# Tuning a helical minibinder against transcription elongation factor GreA

The surface covered by this binder had two parts. One was a helical face rich in charged and polar side chains. The other was a patch of strands, loops and a short helix, with exposed nonpolar side chains and prolines. Both belong to the target, transcription elongation factor GreA from Candidatus Dojkabacteria, whose sequence here may represent one domain of the protein.

Target sequence: MQENSRRKRIIGKIDEIKRQIVDLGTQIEQERNENSEEDSAIRQELLDKREILEQQISELQVSLALTDKAGDLPEGIGKTFTIEMGGHPRDLTVVLPDEANPSKGQISIDSPLAQALIGKAAGDTITVETPVGEQQYKIHDVVLATI

The starting binder had 64 residues arranged in three helices: MSRERLRLAAYRRITEYALFGSFGSMSEALEAILEDLDPDEREAFEEALRLFRRWLRRRRRRRR

Predicted starting complex, target first:
Amino acid sequence: MQENSRRKRIIGKIDEIKRQIVDLGTQIEQERNENSEEDSAIRQELLDKREILEQQISELQVSLALTDKAGDLPEGIGKTFTIEMGGHPRDLTVVLPDEANPSKGQISIDSPLAQALIGKAAGDTITVETPVGEQQYKIHDVVLATI
Amino acid sequence: MSRERLRLAAYRRITEYALFGSFGSMSEALEAILEDLDPDEREAFEEALRLFRRWLRRRRRRRR
């Protein structure tokens, strides 16, 4: 019952984003028809926004699939990694995509950082490809949620 | 603030959003940043967005 409510919320968000993508498609075609050969910068901004929204749908589809898988959580959920970032240790807990809140140290399991952390231990160094190049981070500690 | 410092801040911001992977939150943050920027700041963030878009395409193409 609670899973059905979460499933409906995720589906609703996907549908909302699909409508936004359709609206962008219309705007992209209108920009192309208005002096389009000389003003590619505006059209590129609209295409960039569409790509971001398409990626958002992909992440929500992952969350939906995990919601449909009863009882089993993916490896890594609930682990807190302490890693060195920007000269400071940072505690990051791996959570489901719809639970992510990076300002509270909760990162999505499908994020590049979380994917590199899964299966690693304290003392390991991970390499993550980012928009500005490869970055390396050292893992200081790994703690499972215990109660 | 100098143009070079704005570019470095934009790169740092986009990298953090990419690493942490909350794409719904990332979309909202990117839209808010683009709406609030002066023309000079916008140019710095547009370059960072191009890097981010290229990186997203590389991730999607690995699914051939």

All structures and binding outcomes below are predictions, with no experimental measurements behind them. At each step, a script made one or two substitutions in the best design so far, and the variant was compared with that design.

## The P131 loop and the helical face

Step 1 changed L to F at position 51, in the binder's third helix. Predicted binding strength was lower than for the starting design. L51 had rested against P131, in a target loop also contacted by binder residues I14, A18, F52 and W55. With phenylalanine, no reliable bound arrangement emerged. A proline ring offers a small nonpolar surface, and a rigid aromatic group may have fitted poorly among the side chains already gathered there.

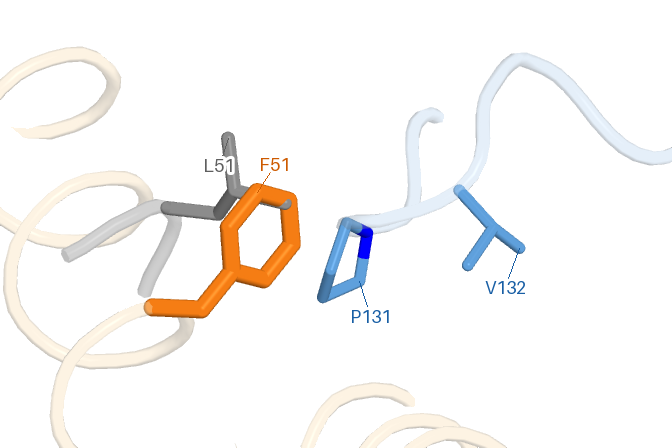
L to F at binder position 51 near target P131 and V132, with the old side chain in gray, the new one in orange and the target's residues in blue. The close-ups each come from a single predicted structure, whose polar contacts are dashed; only those that persist from model to model count as bonds in the text.

Step 2 changed L to M at position 30, in the second helix. The predicted outcome was essentially no change in affinity. L30 had only grazed I52 on the target's helical face, whereas the longer methionine settled against it. The closer contact brought no evident benefit, perhaps because methionine gives up more flexibility when held in place. Leucine stayed.

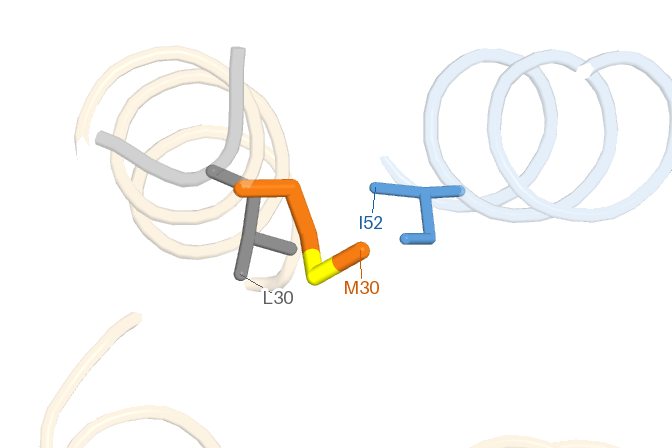
L to M at binder position 30, beside target I52.

Step 3 changed R to D at position 53, in the third helix. If this substitution were made, binding would probably be little affected. R53 had lain against target D48 and E51, forming a salt bridge with D48. Aspartate made no lasting contact, the binder shifted, and the contacts of binder F23 with target E59 and binder E31 with target K49 disappeared. That even a charge reversal was tolerated suggested the salt bridge contributed little, as is common for ion pairs exposed to water. The substitution was not kept.

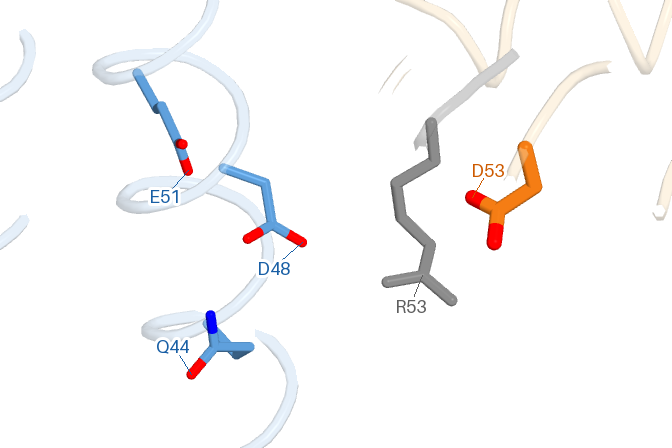
R to D at binder position 53, with target Q44, D48 and E51.

## The nonpolar patch around L113 and P131

Step 4 changed L to M at position 19, in the first helix. Binding to the target was predicted to decline. L19 had nestled among target L113, V128, T130 and Y137, while its backbone formed a hydrogen bond with the backbone of L113. The methionine variant could not be placed on the target with confidence. Both side chains are hydrophobic, so the site probably depended on leucine's branched shape as well.

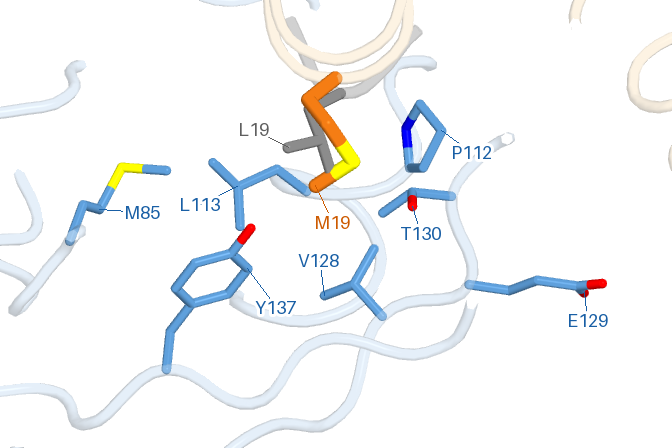
L to M at binder position 19, among target residues including L113, V128, T130 and Y137.

Step 5 changed W to M at position 55, in the third helix. The modelled interaction lost strength against the best design so far. W55 had spread across target P112, E129, T130 and P131 and hydrogen-bonded to the backbone of E129. Methionine has neither a broad ring nor a side-chain hydrogen-bond donor. Either loss could explain why the variant's position on the target became uncertain.

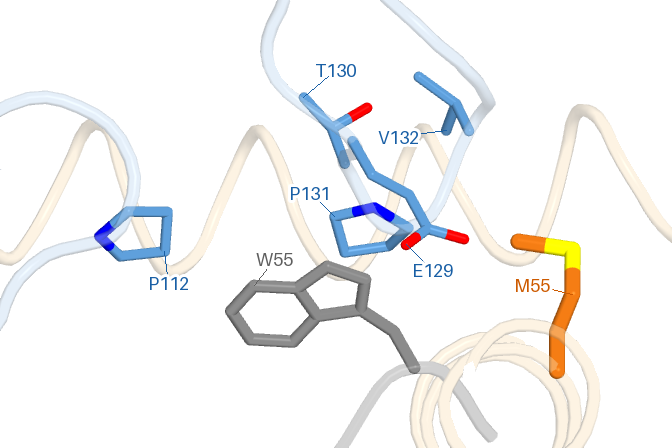
W to M at binder position 55, with the variant laid onto the earlier design's pose near target P112, E129, T130 and P131.

Step 6 changed F to G at position 52, also in the third helix. Computed binding strength fell below that of the best design so far. F52 had leaned on target P131, and the glycine variant gave no dependable model of the complex. Glycine removes the whole side chain and tends to destabilize helices, so both the contact and the binder's own fold may have suffered.

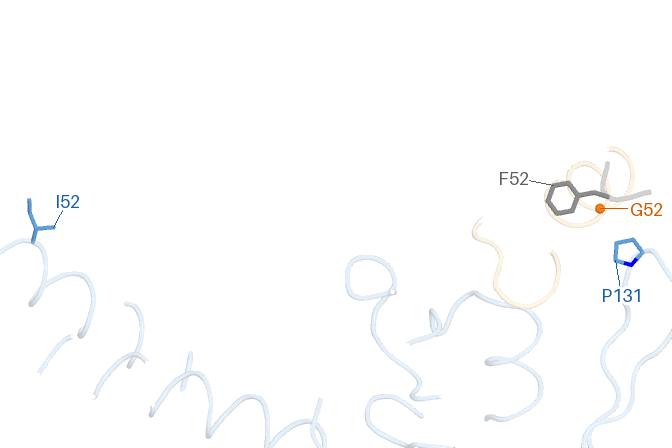
F to G at binder position 52, near target I52 and P131.

Step 7 changed L to M at position 51. The prediction was a loss of affinity. Leucine's contact with target P131 again gave way to an uncertain binding arrangement. Since flexible methionine failed to replace it, as had rigid phenylalanine, nonpolar character alone seemed insufficient here. Leucine's compact shape may have suited the packing around the proline.

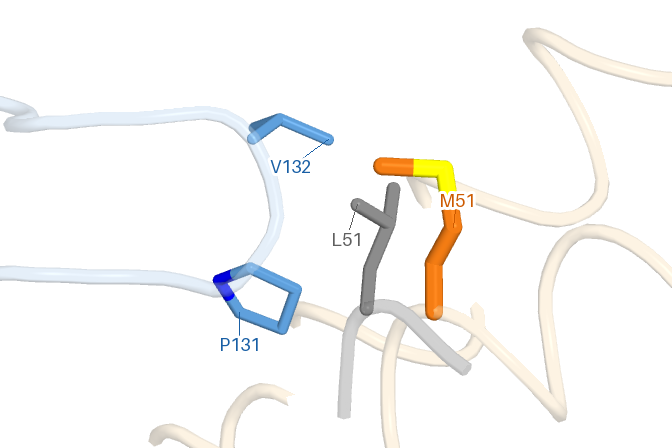
L to M at binder position 51, beside target P131 and V132.

Step 8 changed L to V at position 19. With this substitution, binding would probably be compromised. No convincing complex was obtained to replace the one in which L19 met target L113, V128, T130 and Y137. Valine is shorter and branches closer to the backbone, so it may have underfilled the site. Together with step 4, this pointed to a need for both leucine's reach and its shape.

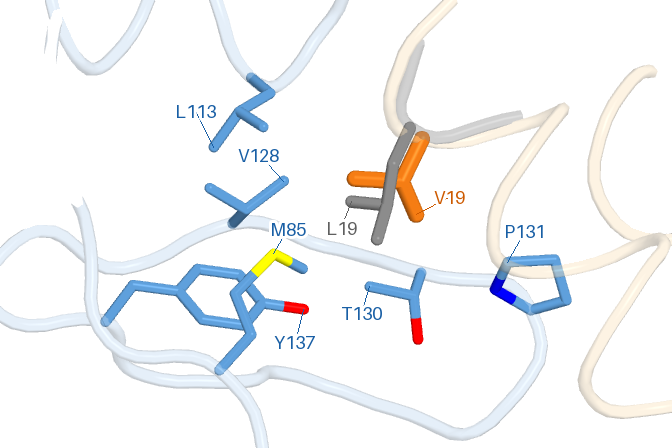
L to V at binder position 19, with target residues including L113, V128, T130 and Y137.

## The helical face and the surroundings of P131

Step 9 changed F to A at position 23, in the second helix. Predicted binding held steady. F23 had lain against target Q55 and E59, while alanine only brushed those residues and target I52. An aromatic ring resting on polar, exposed side chains may gain little from the contact, which would explain why it was dispensable. With no advantage to alanine, phenylalanine remained.

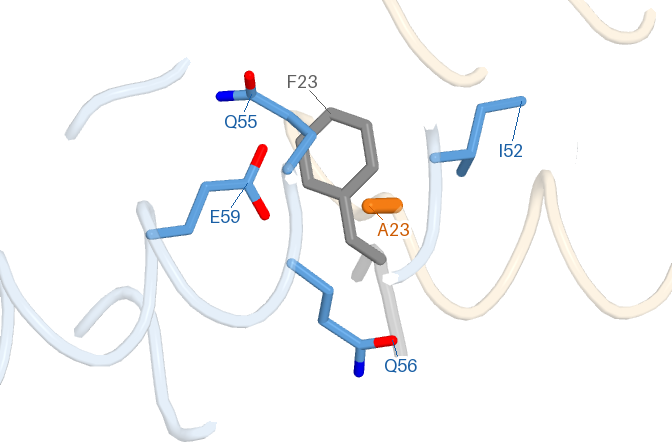
F to A at binder position 23, facing target I52, Q55, Q56 and E59.

Step 10 combined A to T at position 18, in the first helix, with R to A at position 42, in the third. The modelled interaction was weaker than that of the best design so far. A18 had sat against target P131, and R42 had formed a salt bridge with target E45. The variant had no well-defined placement. Threonine may have crowded the proline, or the missing salt bridge may have mattered, but the two effects could not be separated.

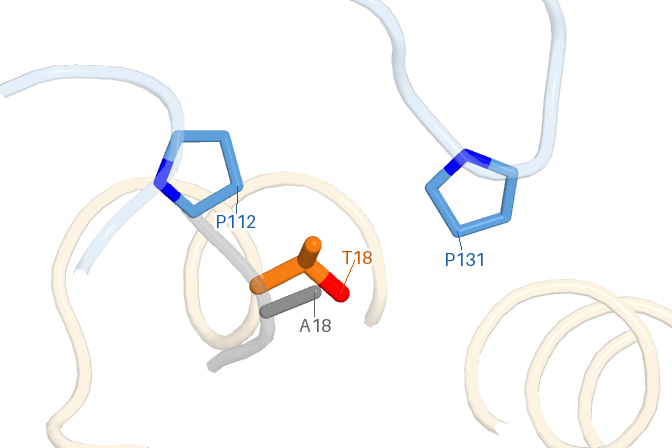
A to T at binder position 18, near target P112 and P131.

Step 11 combined L to S at position 51 with F to M at position 52. Predicted binding strength came out lower than for the best design so far. Both original side chains had contacted target P131, and the variant's binding arrangement was unresolved. A small polar serine and a ringless methionine plausibly thinned the nonpolar cover around the proline, although neither could be blamed individually.

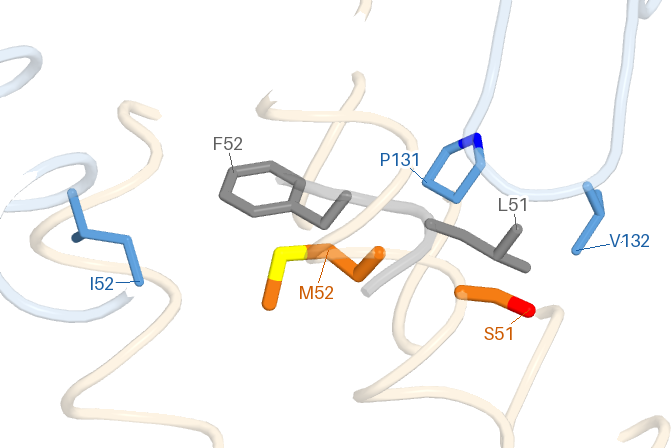
L to S at binder position 51 and F to M at position 52, with target I52, P131 and V132.

## The binder's outer surface and the P112 region

Step 12 combined R to E at position 12, in the first helix, with A to V at position 44, in the third. The predicted outcome was a gain of affinity. Neither position made a sustained contact with the target before or after, so the contacts did not explain the result. An effect on the binder's own charge balance or packing was possible, but neither substitution was tested alone. Both were carried forward in the new best design so far.

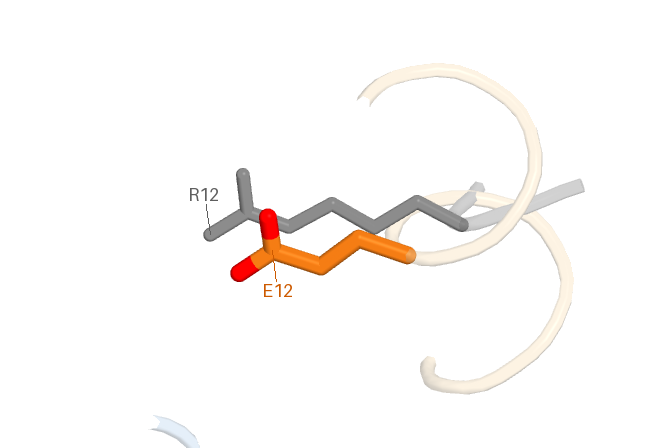
R to E at binder position 12, with no target residue close enough to be drawn.

Step 13 changed R to W at position 59, in the third helix. If this substitution were made, binding would probably be greatly improved. R59 had hydrogen-bonded to the backbone of target D110 and touched P112. Tryptophan gave up that bond and lay against target S111, P112 and Q115. Its broad, flat ring is well suited to covering a proline, and probably buried more nonpolar surface than arginine had.

New contacts also appeared on the helical face, where binder M26 met target I52, binder L30 met target K49, and binder L34 met target E45. This suggested that the whole binder had seated more snugly. W59 was carried forward.

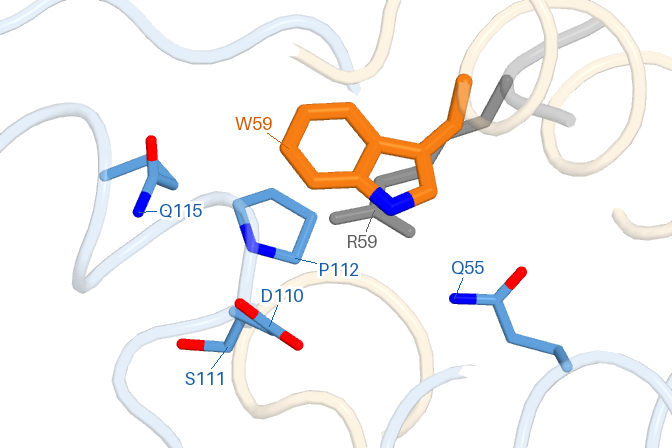
R to W at binder position 59, beside target D110, S111, P112 and Q115.

Step 14 changed W to F at position 55. Binding was predicted to decline relative to the best design so far. Phenylalanine still covered target P112, E129, T130 and P131, but the hydrogen bond to the E129 backbone was gone. Binder R63 gained a contact with target D110, while binder M26 and L30 lost theirs with target I52 and K49. Like methionine in step 5, phenylalanine is smaller than tryptophan and lacks its ring NH, so size and hydrogen bonding may both have counted. W55 stayed.

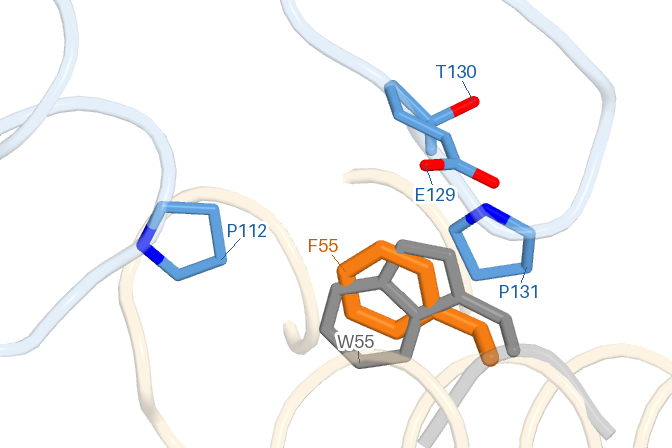
W to F at binder position 55, against target P112, E129, T130 and P131.

## The strands around R90

Step 15 combined F to Y at position 20, in the first helix, with G to S at position 24, in the second. The modelled interaction lost a great deal of strength. F20 had been enclosed by target M85, R90, P102, I107 and L113, while G24 had only skimmed target Q56. The variant could not be positioned reliably. Tyrosine's hydroxyl may have been hard to accommodate in a largely nonpolar pocket, or serine may have disturbed a spot suited to glycine. The pair left that question open.

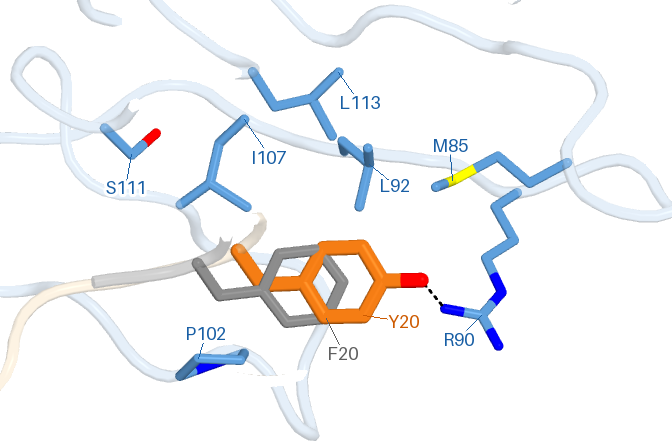
F to Y at binder position 20, among target residues including M85, R90, P102, I107 and L113.

Step 16 combined E to D at position 16 with L to M at position 19, both in the first helix. Predicted binding strength was far lower than for the best design so far. E16 had formed a salt bridge with target R90, and L19 had held its site among target L113, V128, T130 and Y137. No trustworthy complex emerged. Aspartate keeps the charge but has less reach, which might have strained the salt bridge. However, M19 had already been unfavorable alone in step 4, so the share due to D16 was unknown.

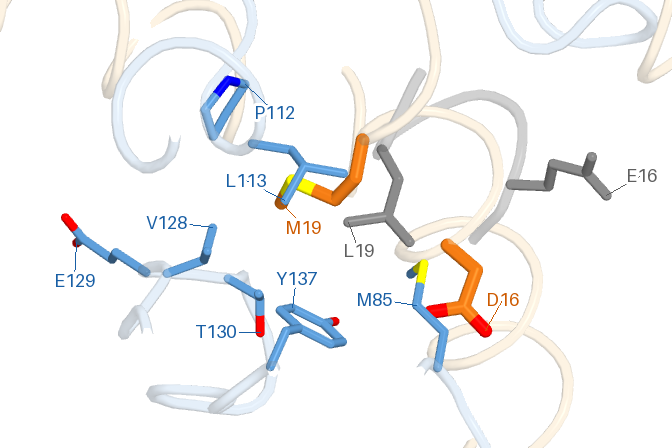
E to D at binder position 16 and L to M at position 19, with target residues including L113, V128, T130 and Y137.

## The helical face around D48 and I52

Step 17 changed R to M at position 53. The computed result was a gain of affinity. In the best design so far, R53 had contacted target D48 and formed a salt bridge with it. Methionine instead lay along target D48 and E51 and reached I52. Elsewhere, contacts formed between binder F23 and target Q56, binder E46 and target E45, and binder L51 and target P131, while binder L56 lost touch with target E51.

Step 3 had already suggested that this salt bridge was expendable. Unlike aspartate, methionine offered something in exchange: a nonpolar chain able to meet the isoleucine and the carbon stems of the acidic residues. That probably accounted for the difference, and M53 was kept.

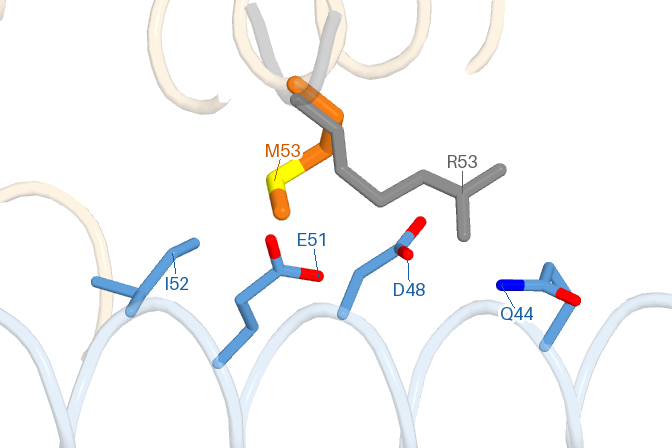
R to M at binder position 53, with target Q44, D48, E51 and I52.

## The whole interface

The best design overall came from step 17 and carried R to E at position 12, A to V at position 44, R to M at position 53 and R to W at position 59. Its predicted binding was far better than that of the starting design, and its interface was modelled with confidence.

Final sequence: MSRERLRLAAYERITEYALFGSFGSMSEALEAILEDLDPDEREVFEEALRLFMRWLRRWRRRRR

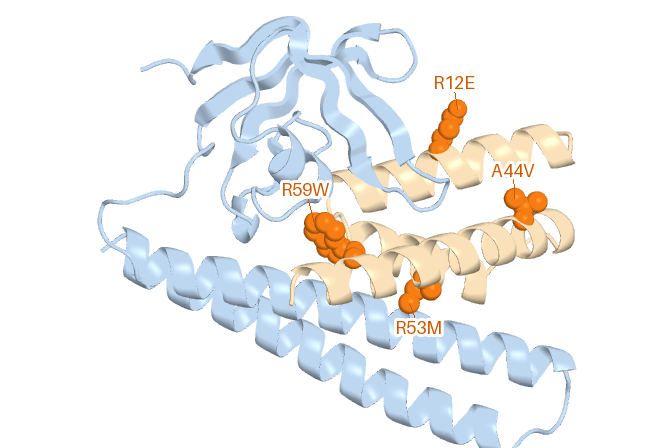
The whole final complex, with the target in pale blue, the binder in pale orange and the side chains that differ from the start as orange spheres.

Against this target, the predictions favored closely fitted nonpolar side chains on the strand and loop patch. They preferred leucine at binder position 19, among target L113, V128, T130 and Y137, and leucine at position 51, beside target P131. They favored tryptophan at position 55, where it could cover the loop and bond to the target's E129 backbone, and at position 59, over target P112. Binder F52 also appeared worth preserving, as did A18 and F20, although those two were only changed alongside other substitutions.

On the helical face, the predictions favored methionine at binder position 53, reaching target I52, and tolerated alanine at position 23 and methionine at position 30. Binder R57, R58, R60, R62 and R63 paired with acidic target residues in the final model, but their value was untested. What the predictions argued against was exchanging the fitted residues at binder positions 19, 51 and 55 for merely similar hydrophobic ones, or stripping position 52 of its side chain.